Designing a minibinder against NADPH oxidoreductase from Hexamita inflata

Target sequence: MKTIIVLFHPAPDKSHRNALIQSHLQQLHNITYHIISQQPFDPIYEQTLLKQFDRIIFQYPLYNYNIPGIGKLYLDAVLDKKLFRNKWLRIIITTGQPRMFYKTKLIQTVFKSWECVSELCGFVFEDPFVLFGLQKESKIIELKKILKR

Starting binder sequence: SNADLFDLKNGAYKTVEEALEVLRQWVKVQLRERHPGLSEEEVERRAQAIVEEVKRTGNLKNVFPRIRQ

Predicted starting complex, target first:
Amino acid sequence: MKTIIVLFHPAPDKSHRNALIQSHLQQLHNITYHIISQQPFDPIYEQTLLKQFDRIIFQYPLYNYNIPGIGKLYLDAVLDKKLFRNKWLRIIITTGQPRMFYKTKLIQTVFKSWECVSELCGFVFEDPFVLFGLQKESKIIELKKILKR
Amino acid sequence: SNADLFDLKNGAYKTVEEALEVLRQWVKVQLRERHPGLSEEEVERRAQAIVEEVKRTGNLKNVFPRIRQ
């Protein structure tokens, strides 16, 4: 399954866990990493790029139970109700704090929000992946096995 | 209770002891970052005191205040 991972990378010093994920997943032949940082992006170019893939993954650090601001700007400009129908969608979230500092109900609300976005755009929604603070590389290896397919 | 705090029924942690050890490790990192002059002995003592308070109270509300002190 031809896969693009769009990594929202707003703060380099907070990217160590996301860089670790990238180091593992970019080894897969079916995966292309695409990094969105503080520089401007062209929504038409981004849409044309994303349309080339069967699966789109958005990867980002969790800020205030949400996507970073640059990620929100990207989604508002790039997602479309018609252009991405029947593509697969997965999210990869990292947190700075261990699991215990995050309320399960609020984490589930983040997942439900993405489910709604997926339905609106006609995606096939895959299970979210979260790497909480202090969780080990073994979690990433599990995800890598899933994404080989 | 500690089981509720650490959300054992939803599989967040397997046991209270596992969760408390994760907390202790994380607090030690925070103490070293916030107070770079602390000896390792003092980091350990303060981290253990915070963990014991969480175990006793069943909540995390004082963790950040204790780290800042």

Every structure and binding outcome here comes from computation, and none has been measured.

Is the binder variant V22→I predicted to gain or lose affinity compared with the starting design?

Result: Neither; predicted affinity is about the same. In the binder's second helix, V22 packs against target P98 and M100, and isoleucine does likewise. The extra carbon finds no new partner, and valine stays.

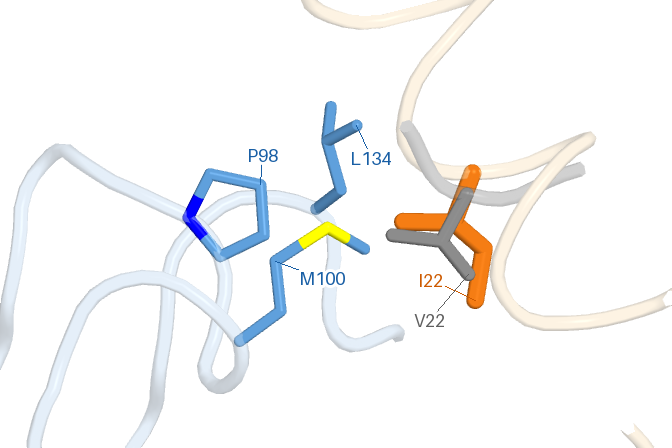
V22→I beside target P98, M100 and L134, with the old side chain gray, the new one orange and target residues blue. Dashes in these pictures mark polar contacts in a single prediction; the description keeps to bonds found in a majority of the models.

If the variant with F6→E and L23→M were made, would it be expected to lose grip on the target?

Result: Yes, its predicted grip loosens sharply. Binder F6, in the first helix, lies against target M100, while L23, in the second, touches M100 and F101. The variant has no reliable pose. A charge beside nonpolar M100 is a plausible cost, but the effects of the two edits cannot be separated.

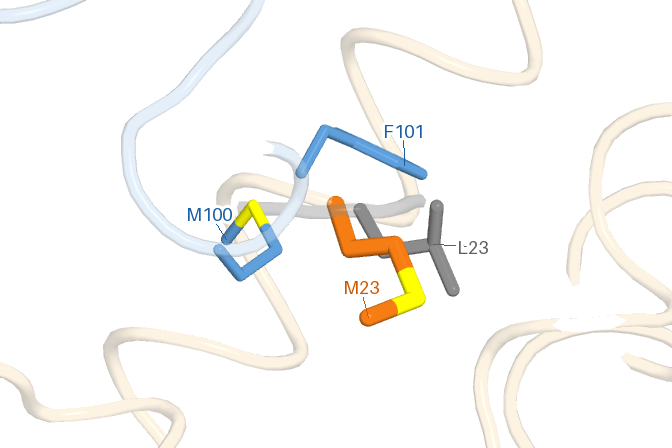
L23→M with target M100 and F101.

Do L23→S and W26→F strengthen the binder's predicted hold?

Result: No, predicted binding gets much weaker. Binder W26, about a helical turn from L23, spans target Q97, P98, F101 and L134. Both edits shrink side chains that cover a largely nonpolar surface, which may explain why no dependable pose emerges.

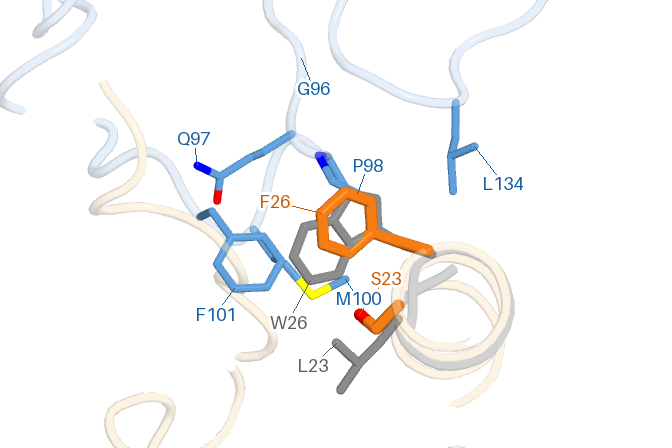
W26→F and L23→S laid onto the earlier design's pose, near target Q97, P98, M100, F101 and L134.

Does the variant with L23→F and V63→I gain or lose predicted affinity?

Result: It loses predicted affinity. Binder L23 and the loop residue V63 both touch target F101. The replacements are nonpolar but larger, so crowding is possible, though the pose is too uncertain to show it. The starting design remains the best design so far.

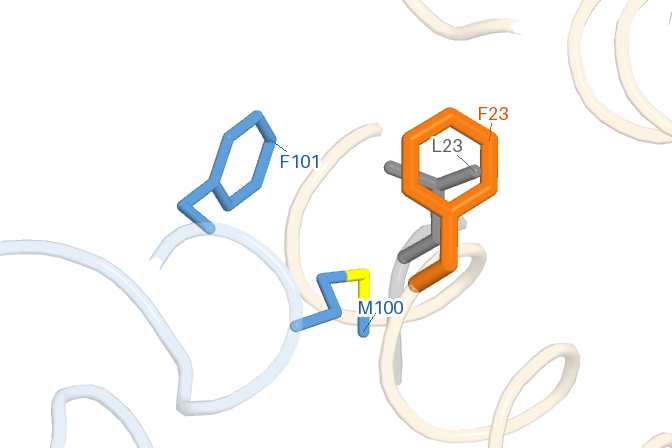
L23→F with target M100 and F101.

Would the variant with V22→E and K28→M be expected to lose grip?

Result: No, its predicted grip tightens. Binder E22 keeps valine's contacts with target P98 and M100 and also reaches L134, as a longer side chain can. Position 28, on the same helix, has no lasting target contact before or after. The added reach may help, but neither edit is tested alone. Both are carried forward.

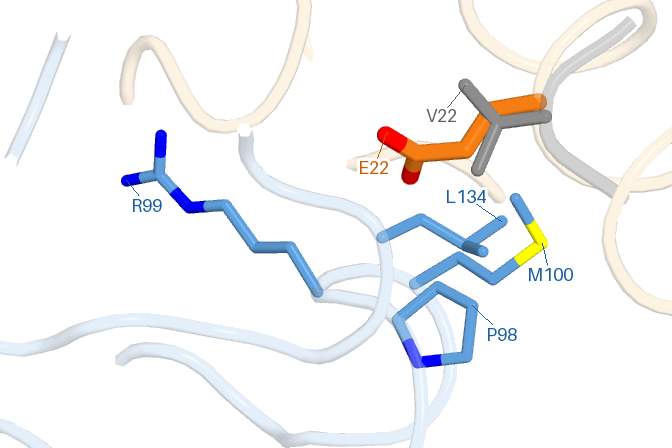
V22→E among target P98, R99, M100 and L134.

Does L60→F strengthen the modelled hold on the target?

Result: No, predicted binding stays roughly where it was. At this binder loop position, phenylalanine rests on target M100 and F101 just as leucine does, while binder L23 loses touch with F101. The site seems to accept either nonpolar side chain, and leucine is retained.

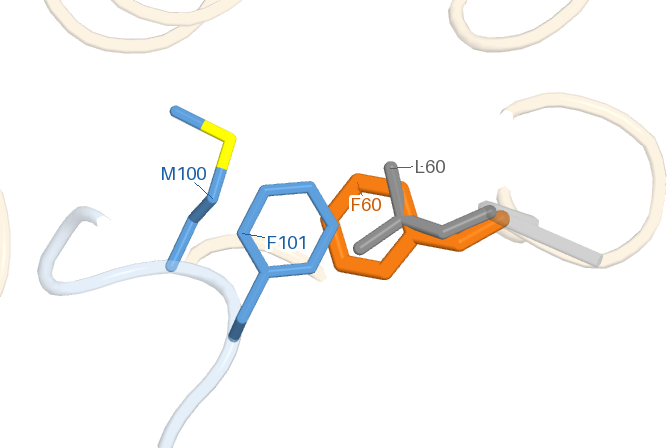
L60→F with target M100 and F101.

Compared with the best design so far, does E33→D gain or lose predicted affinity?

Result: Neither; predicted affinity is essentially conserved. Position 33 of the binder's second helix makes no stable target contact with either acid, so shortening it probably matters little. E33 stays.

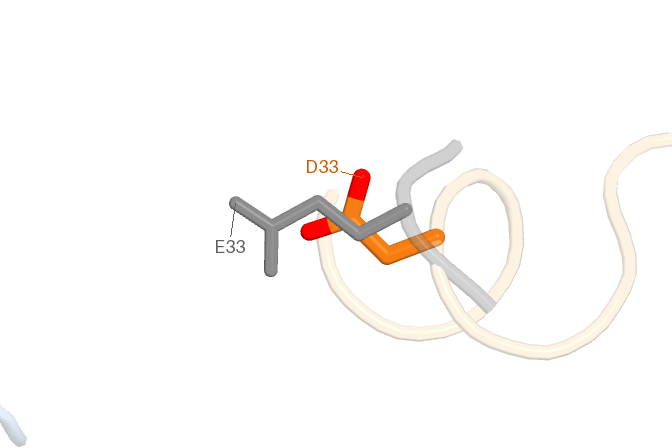
E33→D, with no target residue near enough to be drawn.

If D7→Y and E22→F were made together, would the predicted grip loosen?

Result: Yes, by a wide margin. The binder's loop residue D7 hydrogen-bonds to target T104, and E22 lies against P98, M100 and L134. Two acids become bulky rings, and the variant cannot be placed with confidence. Lost polar bonding, lost charge or crowding could each contribute.

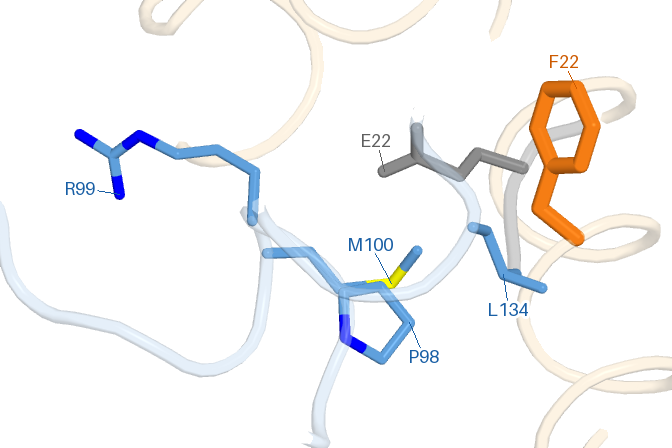
E22→F near target P98, R99, M100 and L134.

Does A12→L strengthen predicted binding?

Result: No, predicted binding becomes far weaker. A12 sits in a binder loop against target R99, and with leucine there is no trustworthy pose. This single edit suggests that the space suits a methyl group and little more.

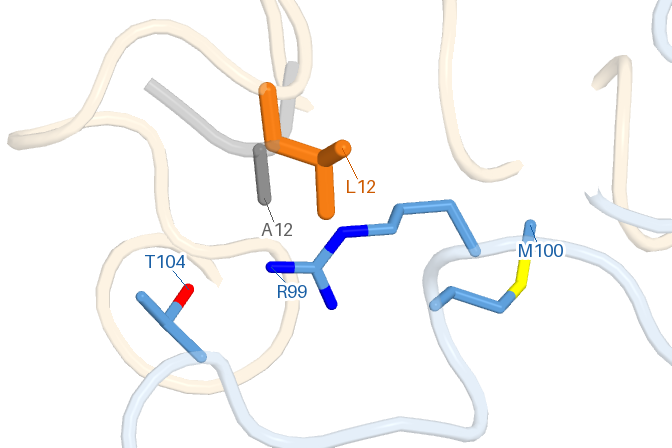
A12→L near target R99, M100 and T104.

Is the A12→S variant predicted to gain or lose affinity?

Result: It loses predicted affinity, though less than with leucine. Serine keeps the packing on target R99 and adds a hydrogen bond to it, so the contacts alone do not explain the loss. Perhaps even a hydroxyl is awkward in a snug site. Alanine stays.

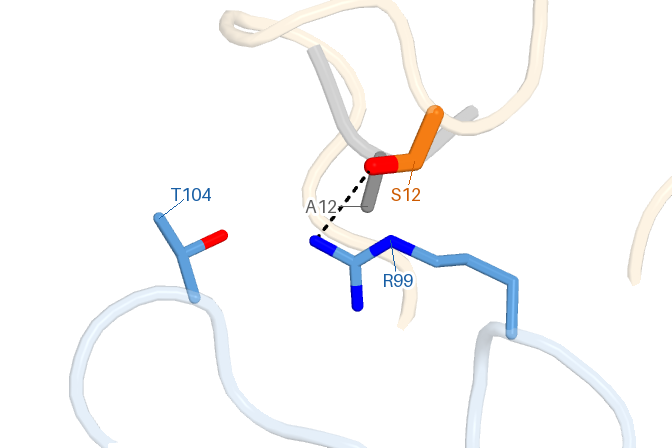
A12→S with target R99 and T104.

Would the Y13→A variant be expected to lose grip on the target?

Result: Yes, its predicted grip loosens greatly. The binder's loop residue Y13 packs against target R99 and M100 and hydrogen-bonds to the M100 backbone. Alanine has neither the ring nor the hydroxyl, and no convincing pose remains. Tyrosine appears to be an anchor.

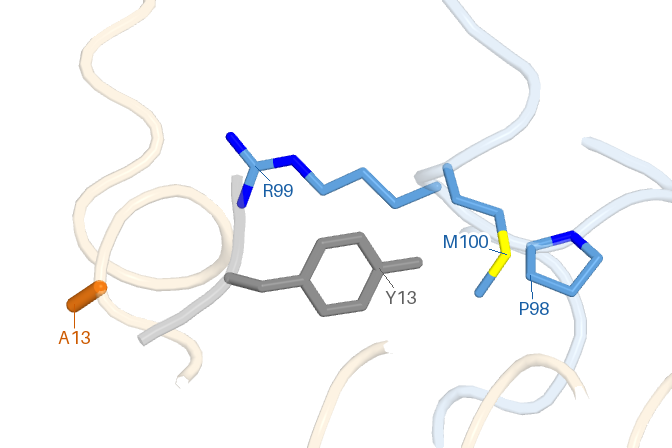
Y13→A laid onto the earlier design's pose, beside target P98, R99 and M100.

Does F64→P strengthen the binder's predicted hold?

Result: Yes, it strengthens predicted binding. Binder F64 touches target F101 from a loop, whereas proline has no persistent target contact, and binder L23 also loses its contact with F101. These losses do not account for a gain. Proline restricts the backbone and might steady the loop, but that is conjecture. P64 joins the best design so far.

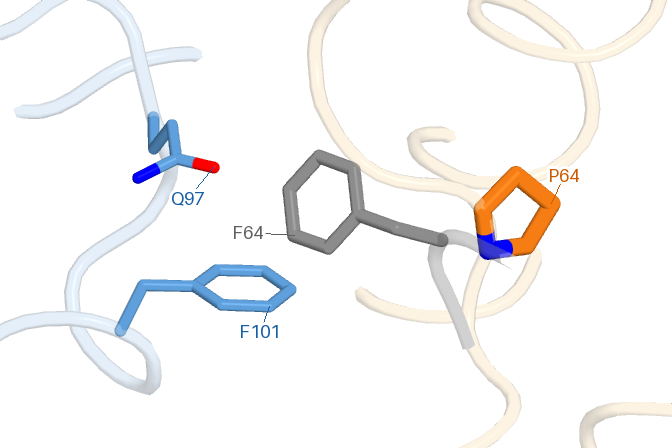
F64→P near target Q97 and F101.

Does the variant with A12→L and L23→I gain or lose predicted affinity?

Result: It loses a great deal of predicted affinity. Binder L12 packs on target R99 and bonds to it through the backbone, and I23 keeps the contact with M100. Elsewhere, binder R66 gains a backbone hydrogen bond to target Q97, while binder L60 loses F101. The extra bonds bring no rescue. The loss agrees with A12→L alone, leaving the effect of I23 unknown.

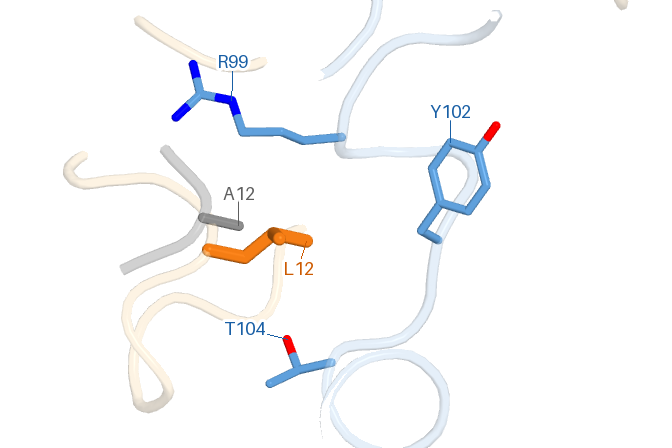
A12→L with target R99, Y102 and T104.

If the E22→K variant were made, would its modelled grip loosen?

Result: Yes, the modelled grip loosens severely. Binder E22 contacts target P98, M100 and L134, whereas the lysine variant has no well-defined pose. Lysine is also long, so reach is apparently not enough. Its positive charge may be unwelcome near target R99, although no salt bridge from E22 is seen.

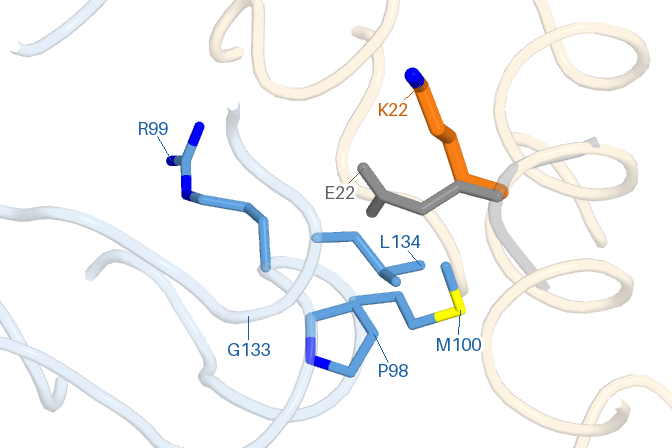
E22→K near target P98, R99, M100, G133 and L134.

Do Y13→K and W26→Q strengthen predicted binding?

Result: No, predicted binding gets much weaker. The binder gives up the ring against target R99 and M100 and the ring across Q97, P98, F101 and L134, and its pose becomes uncertain. Flexible polar side chains probably replace these broad surfaces poorly. Losing Y13 is already costly alone, so the share due to W26→Q is unclear.

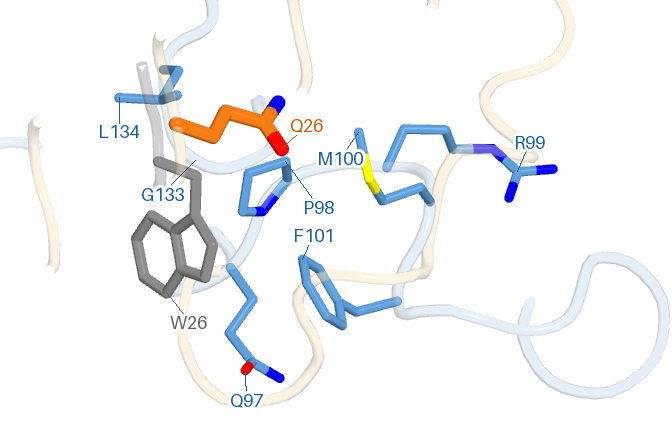
W26→Q laid onto the earlier design's pose, near target Q97, P98, F101 and L134.

Is the variant with E22→D and R66→F predicted to gain or lose affinity?

Result: It loses predicted affinity. Binder D22 keeps the charge but touches only target L134, giving up P98 and M100. In a binder loop, R66 packs on target G96, while F66 finds no regular partner. Binder L60 also loses M100. Aspartate may be too short, but either edit could be responsible, and neither is kept.

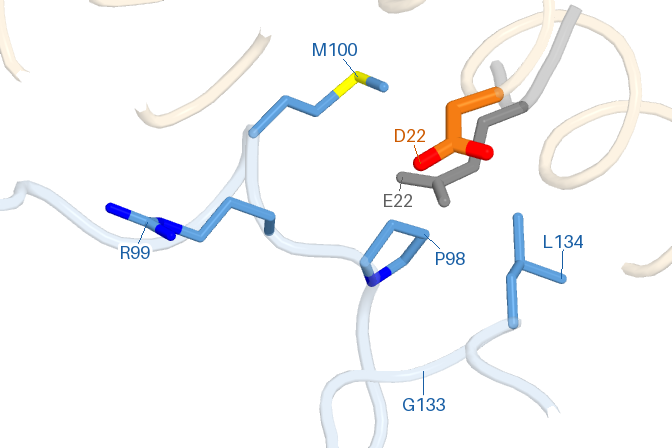
E22→D near target P98, R99, M100, G133 and L134.

Would the variant with V29→I and R66→Y be expected to lose grip?

Result: No, its predicted grip tightens. Binder Y66 lies against target Q97 as well as G96, extending arginine's contact. In the binder's second helix, I29 just grazes target L134, where valine has no consistent contact. A flat ring plausibly suits the exposed loop around G96, but phenylalanine does not settle there in the previous variant, and the gain belongs to the pair. Both edits enter the best design so far.

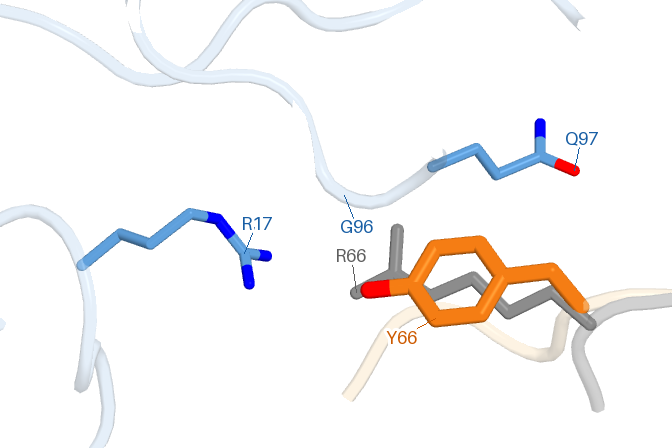
R66→Y with target R17, G96 and Q97.

With I29 and Y66 in place, does E22→K strengthen the predicted hold?

Result: No, predicted binding is again far weaker. Binder K22 keeps target L134 but loses P98 and M100. Binder L23 regains F101, while Y66 comes away from G96 and Q97. The disturbance spreads beyond the edit, and the repeated loss supports the inference that positive charge suits this position badly.

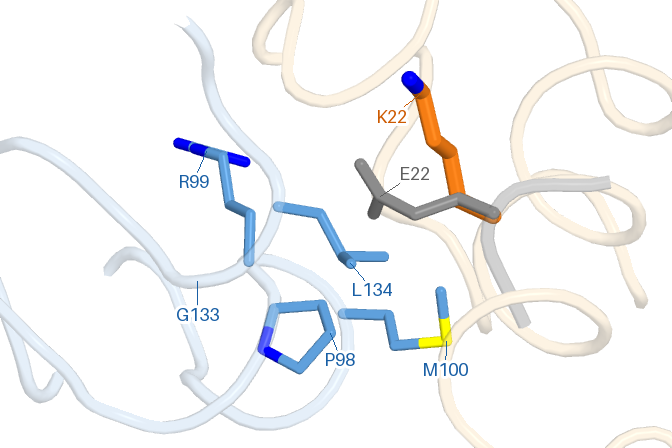
E22→K beside target P98, R99, M100, G133 and L134.

Does the variant with L60→K and R68→L gain or lose predicted affinity?

Result: It suffers a large predicted loss. Binder K60 still packs on target M100 and adds a hydrogen bond to its backbone, but loses F101. Binder V63 also leaves F101, and Y66 leaves G96 and Q97. Loop position 68 has no sustained target contact either way. Since phenylalanine is tolerated at 60, a charge on this nonpolar patch is the likelier cause, though it is not isolated.

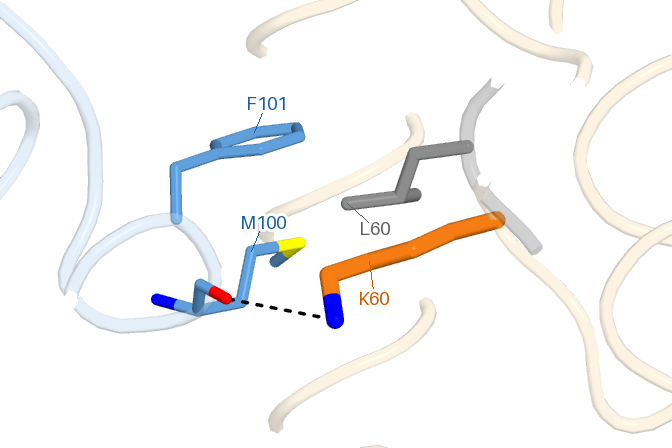
L60→K with target M100 and F101.

The best design overall carries V22→E, K28→M, V29→I, F64→P and R66→Y. It is predicted to bind far better than the start, and its interface is modelled with confidence.

Final binder sequence: SNADLFDLKNGAYKTVEEALEELRQWVMIQLRERHPGLSEEEVERRAQAIVEEVKRTGNLKNVPPYIRQ

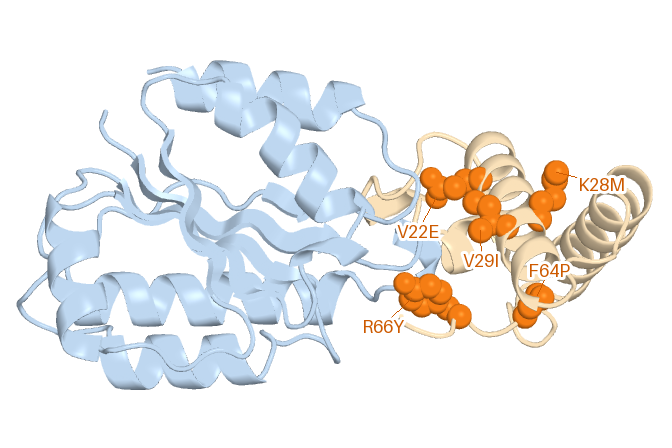
The whole final complex, with the target pale blue, the binder pale orange and side chains that differ from the start as orange spheres.

The predictions favor a binder that covers the target from G96 to F101, along with T104 and L134. Nonpolar side chains at binder F6, L23, L60 and V63 enclose target M100 and F101, and W26 spans Q97, P98, F101 and L134. Position 60 also accepts phenylalanine. The case for the others is less direct, as they are changed only in paired edits.

Around target R99, the predictions favor a small alanine at binder position 12 and tyrosine at 13, which combines packing with hydrogen bonds to the target backbone. In the final model, binder D7 forms a salt bridge with R99 and a hydrogen bond to T104, which binder N10 also touches. Glutamate at 22, tyrosine at 66 and proline at 64 complete the preferred design, although only proline's benefit is shown alone.

The predictions argue against enlarging position 12, removing the ring at 13 and placing lysine at 22, and more tentatively against shrinking W26 or putting charge at 6 or 60. On this target, an added hydrogen bond is no assurance of stronger predicted binding, especially when nonpolar packing is lost with it.